# Designing a minibinder against a Pseudorhodobacter histidine kinase

The target is a histidine kinase from Pseudorhodobacter sp. MZDSW-24AT, possibly a single domain of it.

Target sequence: MIDWSRVQELKTEIGADDFFDVIDVFLQETDAVVARLPNLSDPQSLANDLHFLKGSALNLGFAELAEICQDGEKLMASGVEEMSAQAILDVYARSRRAFLGGIGILAA

Starting binder: NVDAEYARTFAARALEILRKRALRERGEAGLRRYEREKRLAERRIARIPPERLDKSAVLVIFRDVSHALFQ

The two are predicted to dock like this:
């Protein structure tokens, strides 16, 4: 679900002093994209958002989200006109909770 | 280019973190130095081709700015 080795790398890349503030920016932007997924009917907009989510997931270490977004991208590229956003929303919600719980321990 | 648009928005928000920190830790002198470093960072970002501009590229620049301000 979460690649904690990647999370540690990200903390080093950002710097410990700014880590939580930058993470908050990452999560605010990701939250907005996830929230609009169920309302997207345009295949190009959906493919763009899946690409964005995969990139953000890889940066944050959300390994499960990255995999499901990549699978969604492949599905869209094969000509599928619709896909369910619910699985992505569920994975994101679980990943977000686990991540915040884990980085709270890292802060302690 | 979707990645580049998201990267530019992210860069503005991330650099604001450094502005607030520079003012908090170093006062007006810190803010003046931040303004110079921000302009340099914006020029670096503008030189990155849109197809190569993403949040990862911005994080490299962010770290360099942070080091210049606080190291």
């Amino acid at each position: 679900m979460i690649d904690w080795s990647r999370v540690q790398e990200l903390k080093t890349e950002i710097g410990a002093d700014d880590f939580f503030d930058v993470i908050d920016v990452f999560l605010q932007e990701t939250d907005a994209v996830v929230a609009r997924l169920p309302n997207l009917s345009d295949p190009q907009s959906l493919a763009n958002d899946l690409h964005f989510l995969k990139g953000s997931a890889l940066n944050l270490g959300f390994a499960e989200l990255a995999e499901i977004c990549q699978d969604g991208e492949k599905l869209m590229a094969s000509g599928v006109e619709e896909m369910s956003a619910q699985a992505i929303l569920d994975v994101y919600a679980r990943s977000r909770r686990a991540f915040l719980g884990g980085i709270g321990i890292l802060a302690a | 280019n979707v990645d580049a648009e998201y990267a530019r928005t992210f860069a503005a928000r991330a650099l604001e973190i450094l502005r607030k920190r520079a003012l908090r830790e170093r006062g007006e002198a810190g803010l003046r130095r931040y303004e110079r470093e921000k302009r340099l960072a914006e020029r670096r970002i503008a030189r990155i081709p849109p197809e190569r501009l993403d949040k990862s590229a911005v994080l490299v620049i962010f770290r360099d700015v942070s080091h210049a301000l606080f190291q």

All structures here are predicted, and every outcome is computed from their interfaces rather than measured.

## The acidic patch and the surface around F26

The starting binder is our first reference. Its R21, on helix 1, forms salt bridges with the target's D17 and D18. What affinity change is expected from the replacement R21H? A large decrease. The candidate cannot be placed confidently on the target. Histidine is shorter and mostly uncharged, so it probably serves these carboxylates poorly.

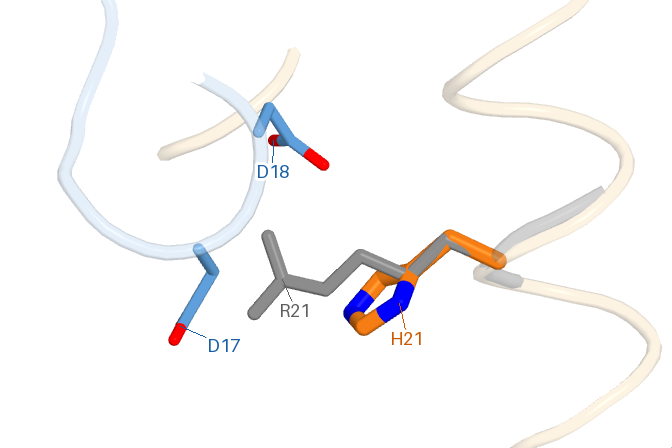
R21H overlaid on the reference pose near the target's D17 and D18, with the old side chain gray, the new one orange and target residues blue. Here and below, any dashes link polar atoms that lie close in one sampled model; a bond that most other predictions lack is treated as absent in the text.

On binder helix 3, K55 and L59 both rest against the target's F26, and K55 also pairs with its E29. Should we consider K55Y with L59A a downgrade? Yes, a predicted downgrade, with no reliable pose. Tyrosine adds bulk and alanine removes hydrophobic surface, and either could be responsible.

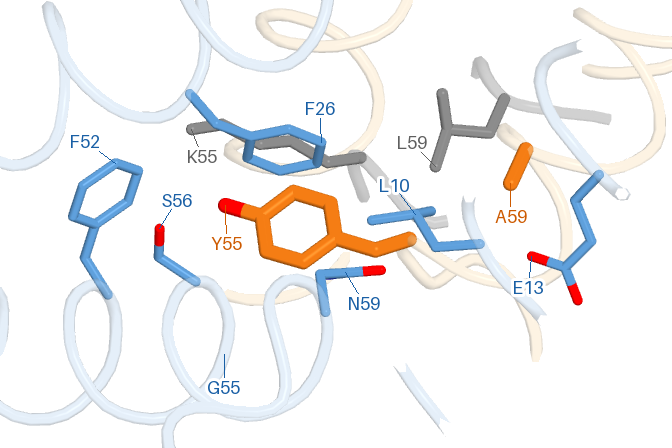
K55Y and L59A near the target's F26, F52 and N59.

Does K55Q alone, at that same contact with the target's F26 and E29, retain less affinity than the reference? No, it is predicted to hold much more, and it becomes the reference. Glutamine keeps F26, reaches the target's F52 and hydrogen-bonds to E29, although the binder's R13 loses its salt bridge there. A shorter, neutral amide may sit more comfortably among aromatic rings than a charge does.

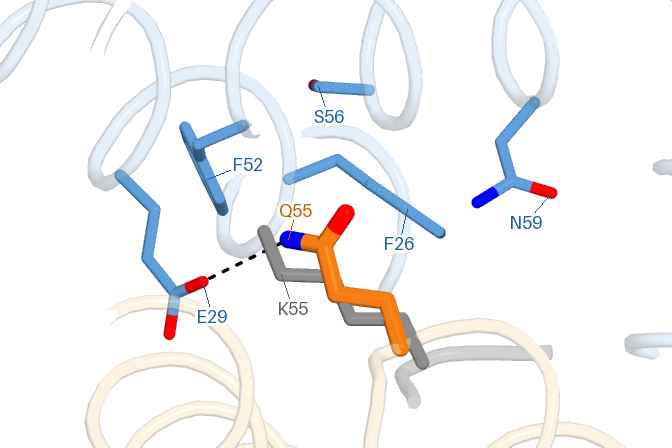
K55Q with the target's F26, E29 and F52.

The binder's S56 hydrogen-bonds to the target's N59, while binder L59 lies against target F26. Is S56T with L59Y bad news? Yes, predicted binding suffers badly, and the pose is uncertain. Both side chains grow, so crowding is plausible, though we cannot say which causes it.

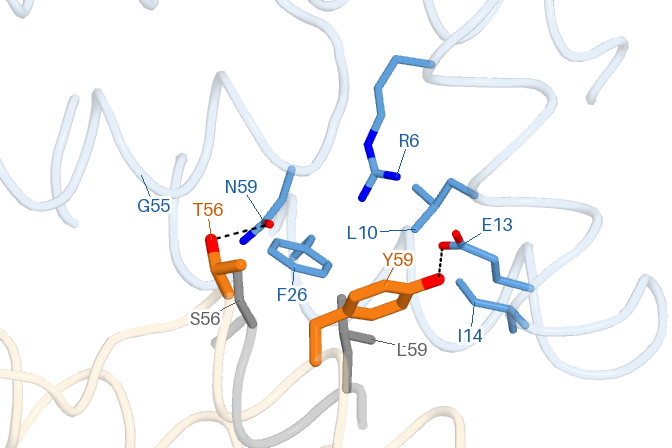
L59Y and S56T near the target's I14, F26 and N59.

## Along helix 1 and out to a loop

The binder's I17 lies against the target's D18, D21 and V22, a helical turn from the salt bridges of binder R21. Does binding go up, go down or stay flat with I17F and R21N? Far down, in the prediction, and no convincing complex forms. Asparagine lacks arginine's charge and reach, but the new ring may contribute too.

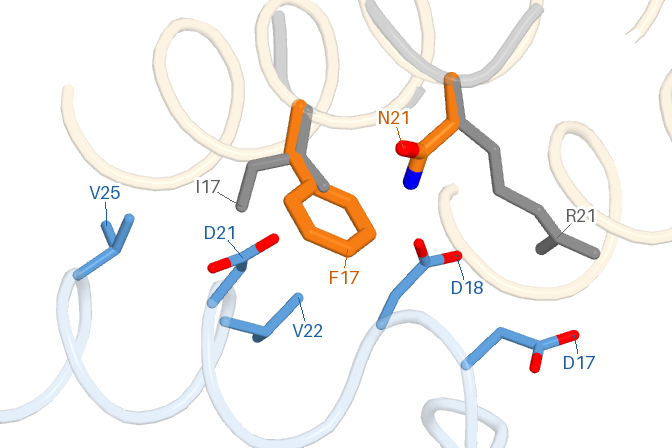
I17F and R21N overlaid on the reference pose, with the target's D17, D18, D21 and V22.

The binder's D3 hydrogen-bonds to the target's H51, and R21 still engages target D17 and D18. True or false: D3N with R21Q changes binding very little? False; modelled binding deteriorates sharply, with no dependable pose. D3N clouds the attribution, but every replacement of R21 has fared badly, which suggests that the acidic patch needs a long, positive partner.

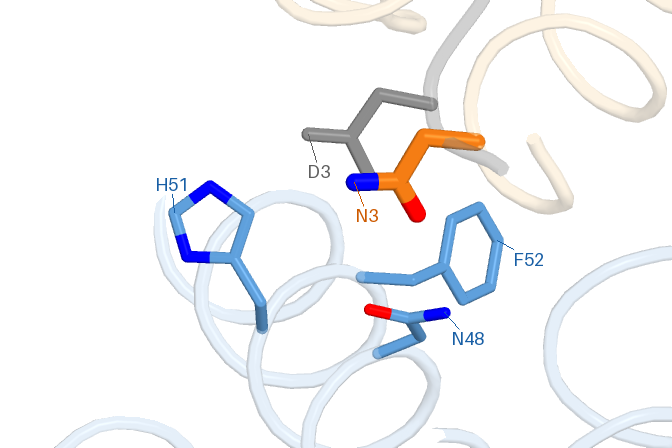
D3N beside the target's N48, H51 and F52.

The binder's Y6 contacts the target's E29, V33 and F52 and hydrogen-bonds to its R36, whereas binder L18 only grazes target D18. What affinity change should we expect from Y6F with L18M? A large predicted decrease, and the placement is in doubt. Phenylalanine lacks the hydroxyl for that hydrogen bond, a likely cost, though methionine may share the blame.

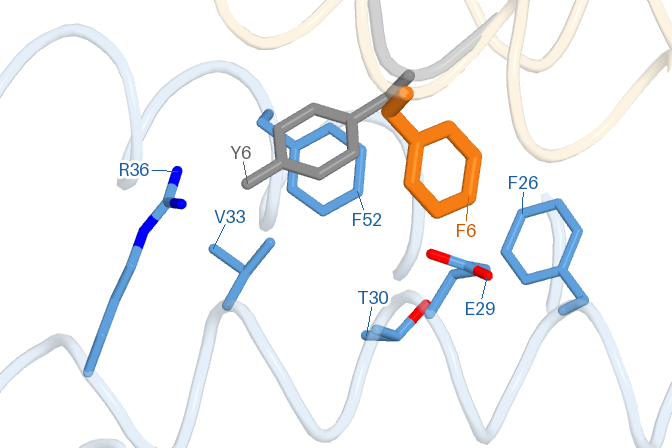
Y6F among the target's E29, V33, R36 and F52.

The binder's D54 sits in a loop and has no lasting contact with the target. Should D54S count as a downgrade? Yes, it is computed to be one. Serine makes no lasting contact either, so the contacts do not explain this. Aspartate might help stabilize the start of helix 3.

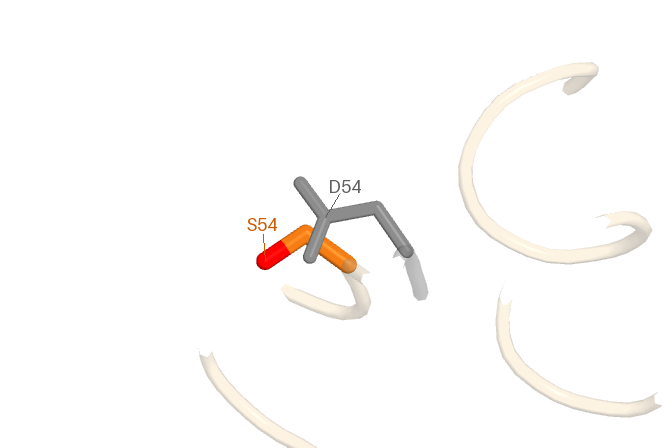
D54S, with no target residue close enough to be drawn.

## Around the target's D21, V25 and F26

Return to the binder's I17, against the target's D18, D21 and V22. Does I17F on its own retain less affinity? Yes, much less is predicted. The ring touches the target's D21 and V25 but leaves D18 and V22. Binder S66 gains a hydrogen bond to target D18, while binder F62 loses target I14. A bulky ring seems ill suited to this acidic edge.

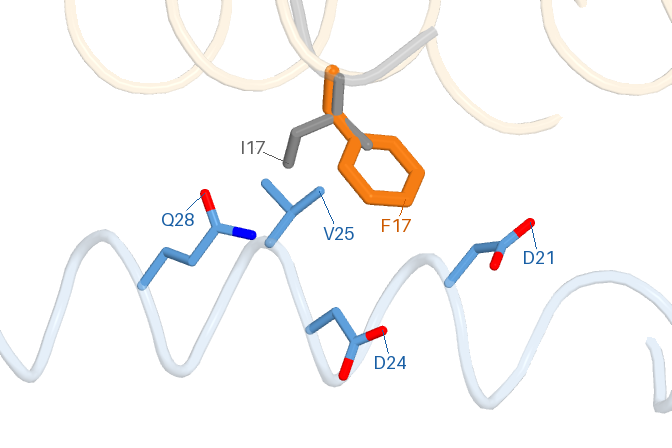
I17F, with the reference overlaid on the new pose, near the target's D21, D24 and V25.

The binder's L59 covers part of the target's F26. Is L59Q bad news for binding? Yes, binding is expected to suffer greatly, and the candidate finds no trustworthy pose. A polar amide is probably a poor substitute for leucine here. With the alanine and tyrosine candidates, this suggests a need for a medium-sized hydrophobic side chain.

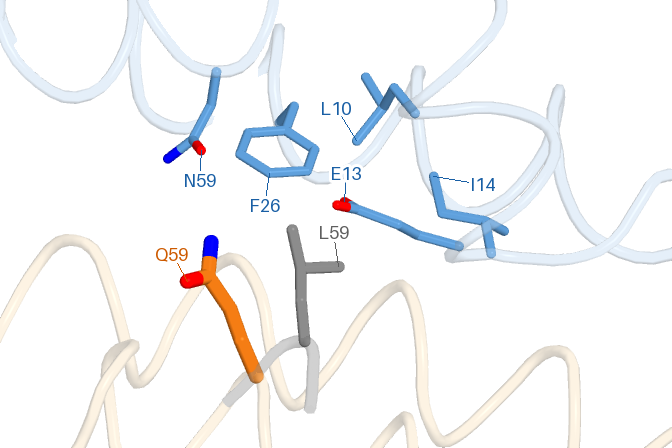
L59Q overlaid on the reference pose, near the target's L10, I14 and F26.

The binder's R13 leans on the target's V25, and binder L18 just brushes target D18. Up, down or flat after R13M with L18E? Steeply down, by prediction, with the pose unresolved. The pair removes a positive charge and adds a negative one facing an acidic surface, so either replacement could be harmful.

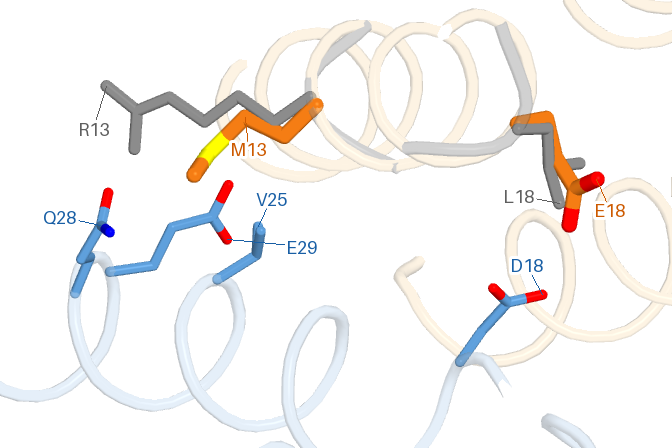
R13M and L18E overlaid on the reference pose, with the target's D18, V25 and E29.

The binder's A14 makes no sustained contact, while I17 touches the target's D18, D21 and V22. True or false: A14L with I17K makes little difference? False; predicted binding improves, and this candidate becomes the reference. Leucine reaches the target's V22 and V25, and lysine lies along its D21 and V25 to form a salt bridge with D24. Binder R13 regains its salt bridge to target E29, though binder F10 leaves V22. Added hydrophobic packing and complementary charge both plausibly help, and we cannot divide the credit.

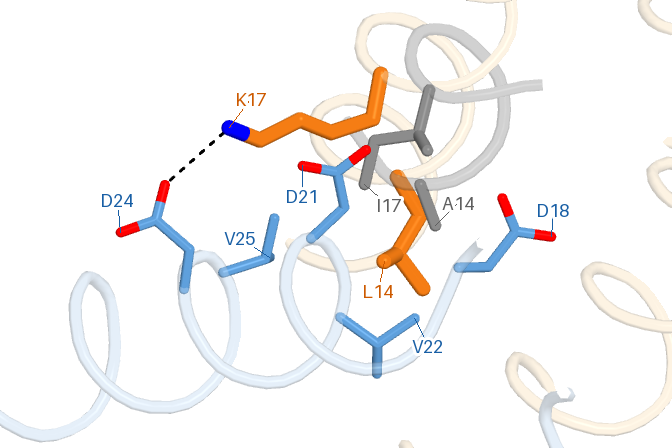
I17K and A14L with the target's D21, V22, D24 and V25.

The binder's K17 now pairs with the target's D24 and touches its D21 and V25. What is the expected affinity change for K17E? A large decrease. The salt bridge disappears and glutamate sits close to the target's D21, where repulsion is likely. Binder F10 also loses its hold on target E29.

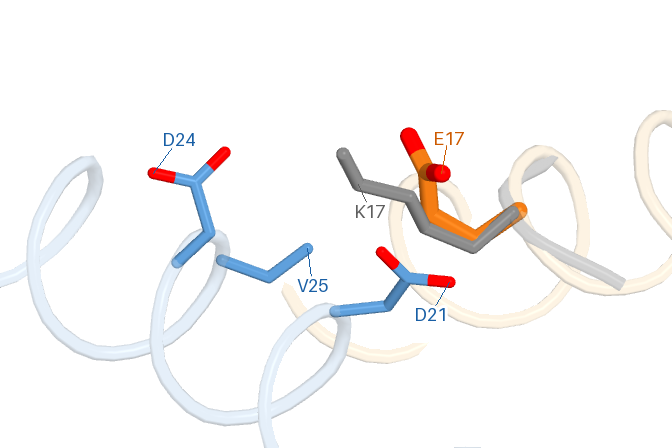
K17E facing the target's D21, D24 and V25.

## The N-terminal end of helix 1 and its neighbors

In this reference, the binder's Y6 hydrogen-bonds to the target's R36 and D49 and touches its F52, while binder Q55 contacts target F26 and F52. Should we call Y6F with Q55A a downgrade? Yes, a severe one in the model. Phenylalanine contacts the target's F26, E29 and F52 without the hydrogen bonds, and alanine keeps only F26. Either loss could matter.

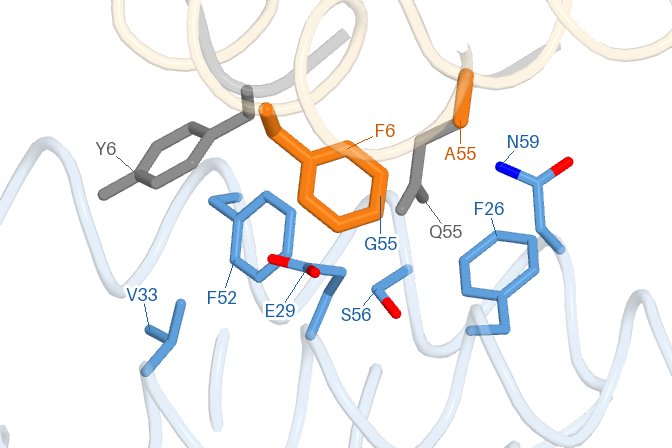
Y6F and Q55A near the target's F26, E29 and F52.

Binder Y6 links the target's R36, D49 and F52, and binder L14 covers target V22 and V25. Does Y6I with L14I retain less affinity? Yes, far less is computed. I6 keeps only F52, I14 keeps only V25, and binder Q55 slips off F52. These beta-branched side chains apparently cannot reach as far as the ones they replace.

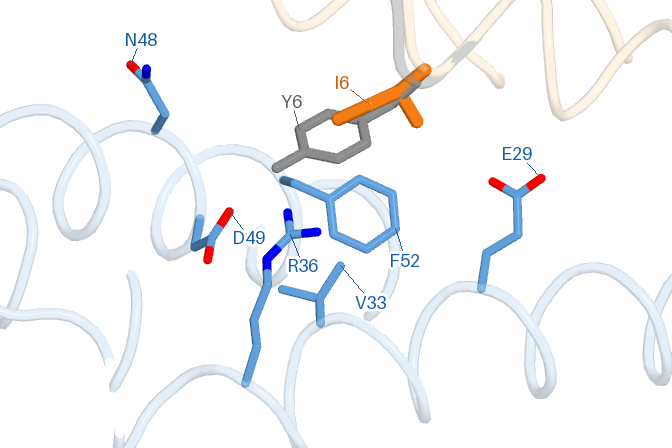
Y6I near the target's R36, D49 and F52.

The binder's F10, a turn beyond Y6 and its hydrogen bonds, rests on the target's V25, F26 and E29, with a backbone hydrogen bond to E29. Is Y6F with F10Y bad news? Yes, modelled binding falls a long way. F6 touches the target's V33 and F52, while Y10 keeps V25 and F26 but loses E29. A hydroxyl at position 10 evidently does not make up for removing the one at position 6, and may itself be unwelcome.

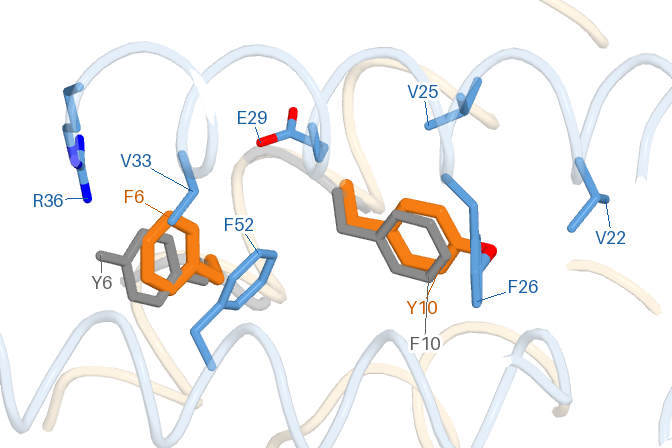
Y6F and F10Y with the target's V25, F26, R36 and F52.

The binder's D3 hydrogen-bonds to the target's H51, and binder V65 has no persistent contact. Up, down or flat with D3Q and V65A? Up, according to the prediction, so both replacements are kept. Glutamine lies against H51 and hydrogen-bonds to the backbone of the target's N48, while A65 stays out of contact. Binder Q55 gains a hydrogen bond to target S56, and binder F10 loses target E29. Glutamine's longer reach is a plausible explanation, but an indirect effect of V65A remains possible.

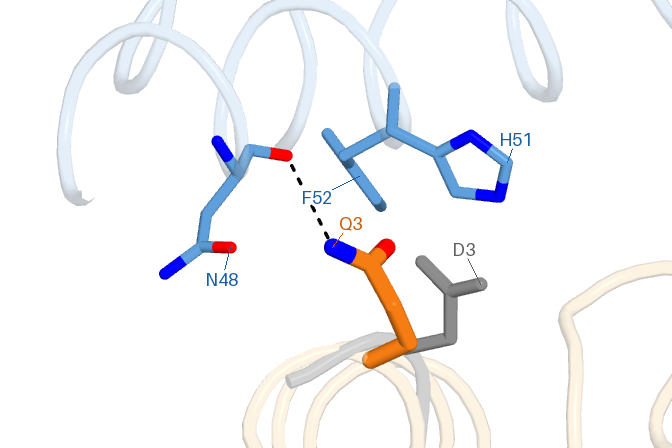
D3Q with the target's N48, H51 and F52.

## The whole interface

The best design carries D3Q, A14L, I17K, K55Q and V65A. It has a confidently modelled interface and is predicted to bind far better than the start.

Final binder: NVQAEYARTFAARLLEKLRKRALRERGEAGLRRYEREKRLAERRIARIPPERLDQSAVLVIFRDASHALFQ

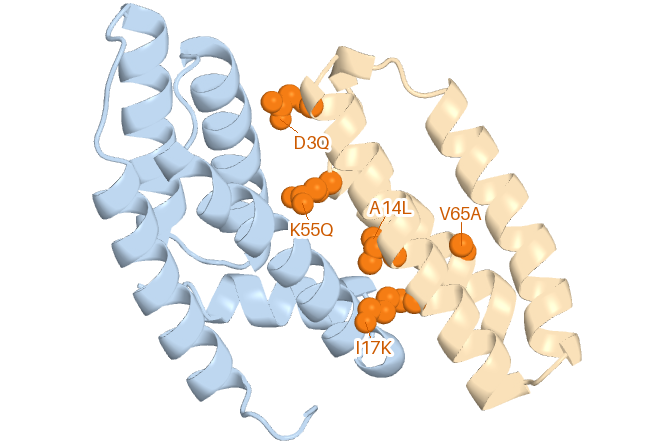
The final complex, with the target pale blue, the binder pale orange and side chains that differ from the start as orange spheres.

So what does this target want? The predictions favor a hydrophobic center. The binder's F10, L14, L59 and F62 cover the target's V22, V25 and F26, with leucine preferred over a polar amide at position 59. Beside them, neutral Q55 is favored over lysine against the target's F26 and F52.

Along the acidic edge, they favor long, positive side chains: binder R21 for target D17 and D18, K17 for D24, and R13 for E29. Near the binder's N-terminus, they favor Y6, whose hydroxyl reaches the target's R36 and D49, and Q3 beside its N48 and H51. The evidence at binder positions 3, 6, 10, 13 and 14 comes only from paired replacements, so it is less certain.

The predictions argue against giving up the charge of binder R21, placing an acid or a bulky ring at position 17, removing the hydroxyl of Y6, or making position 59 polar. They also favor keeping the binder's D54, even though it has no lasting contact with the target.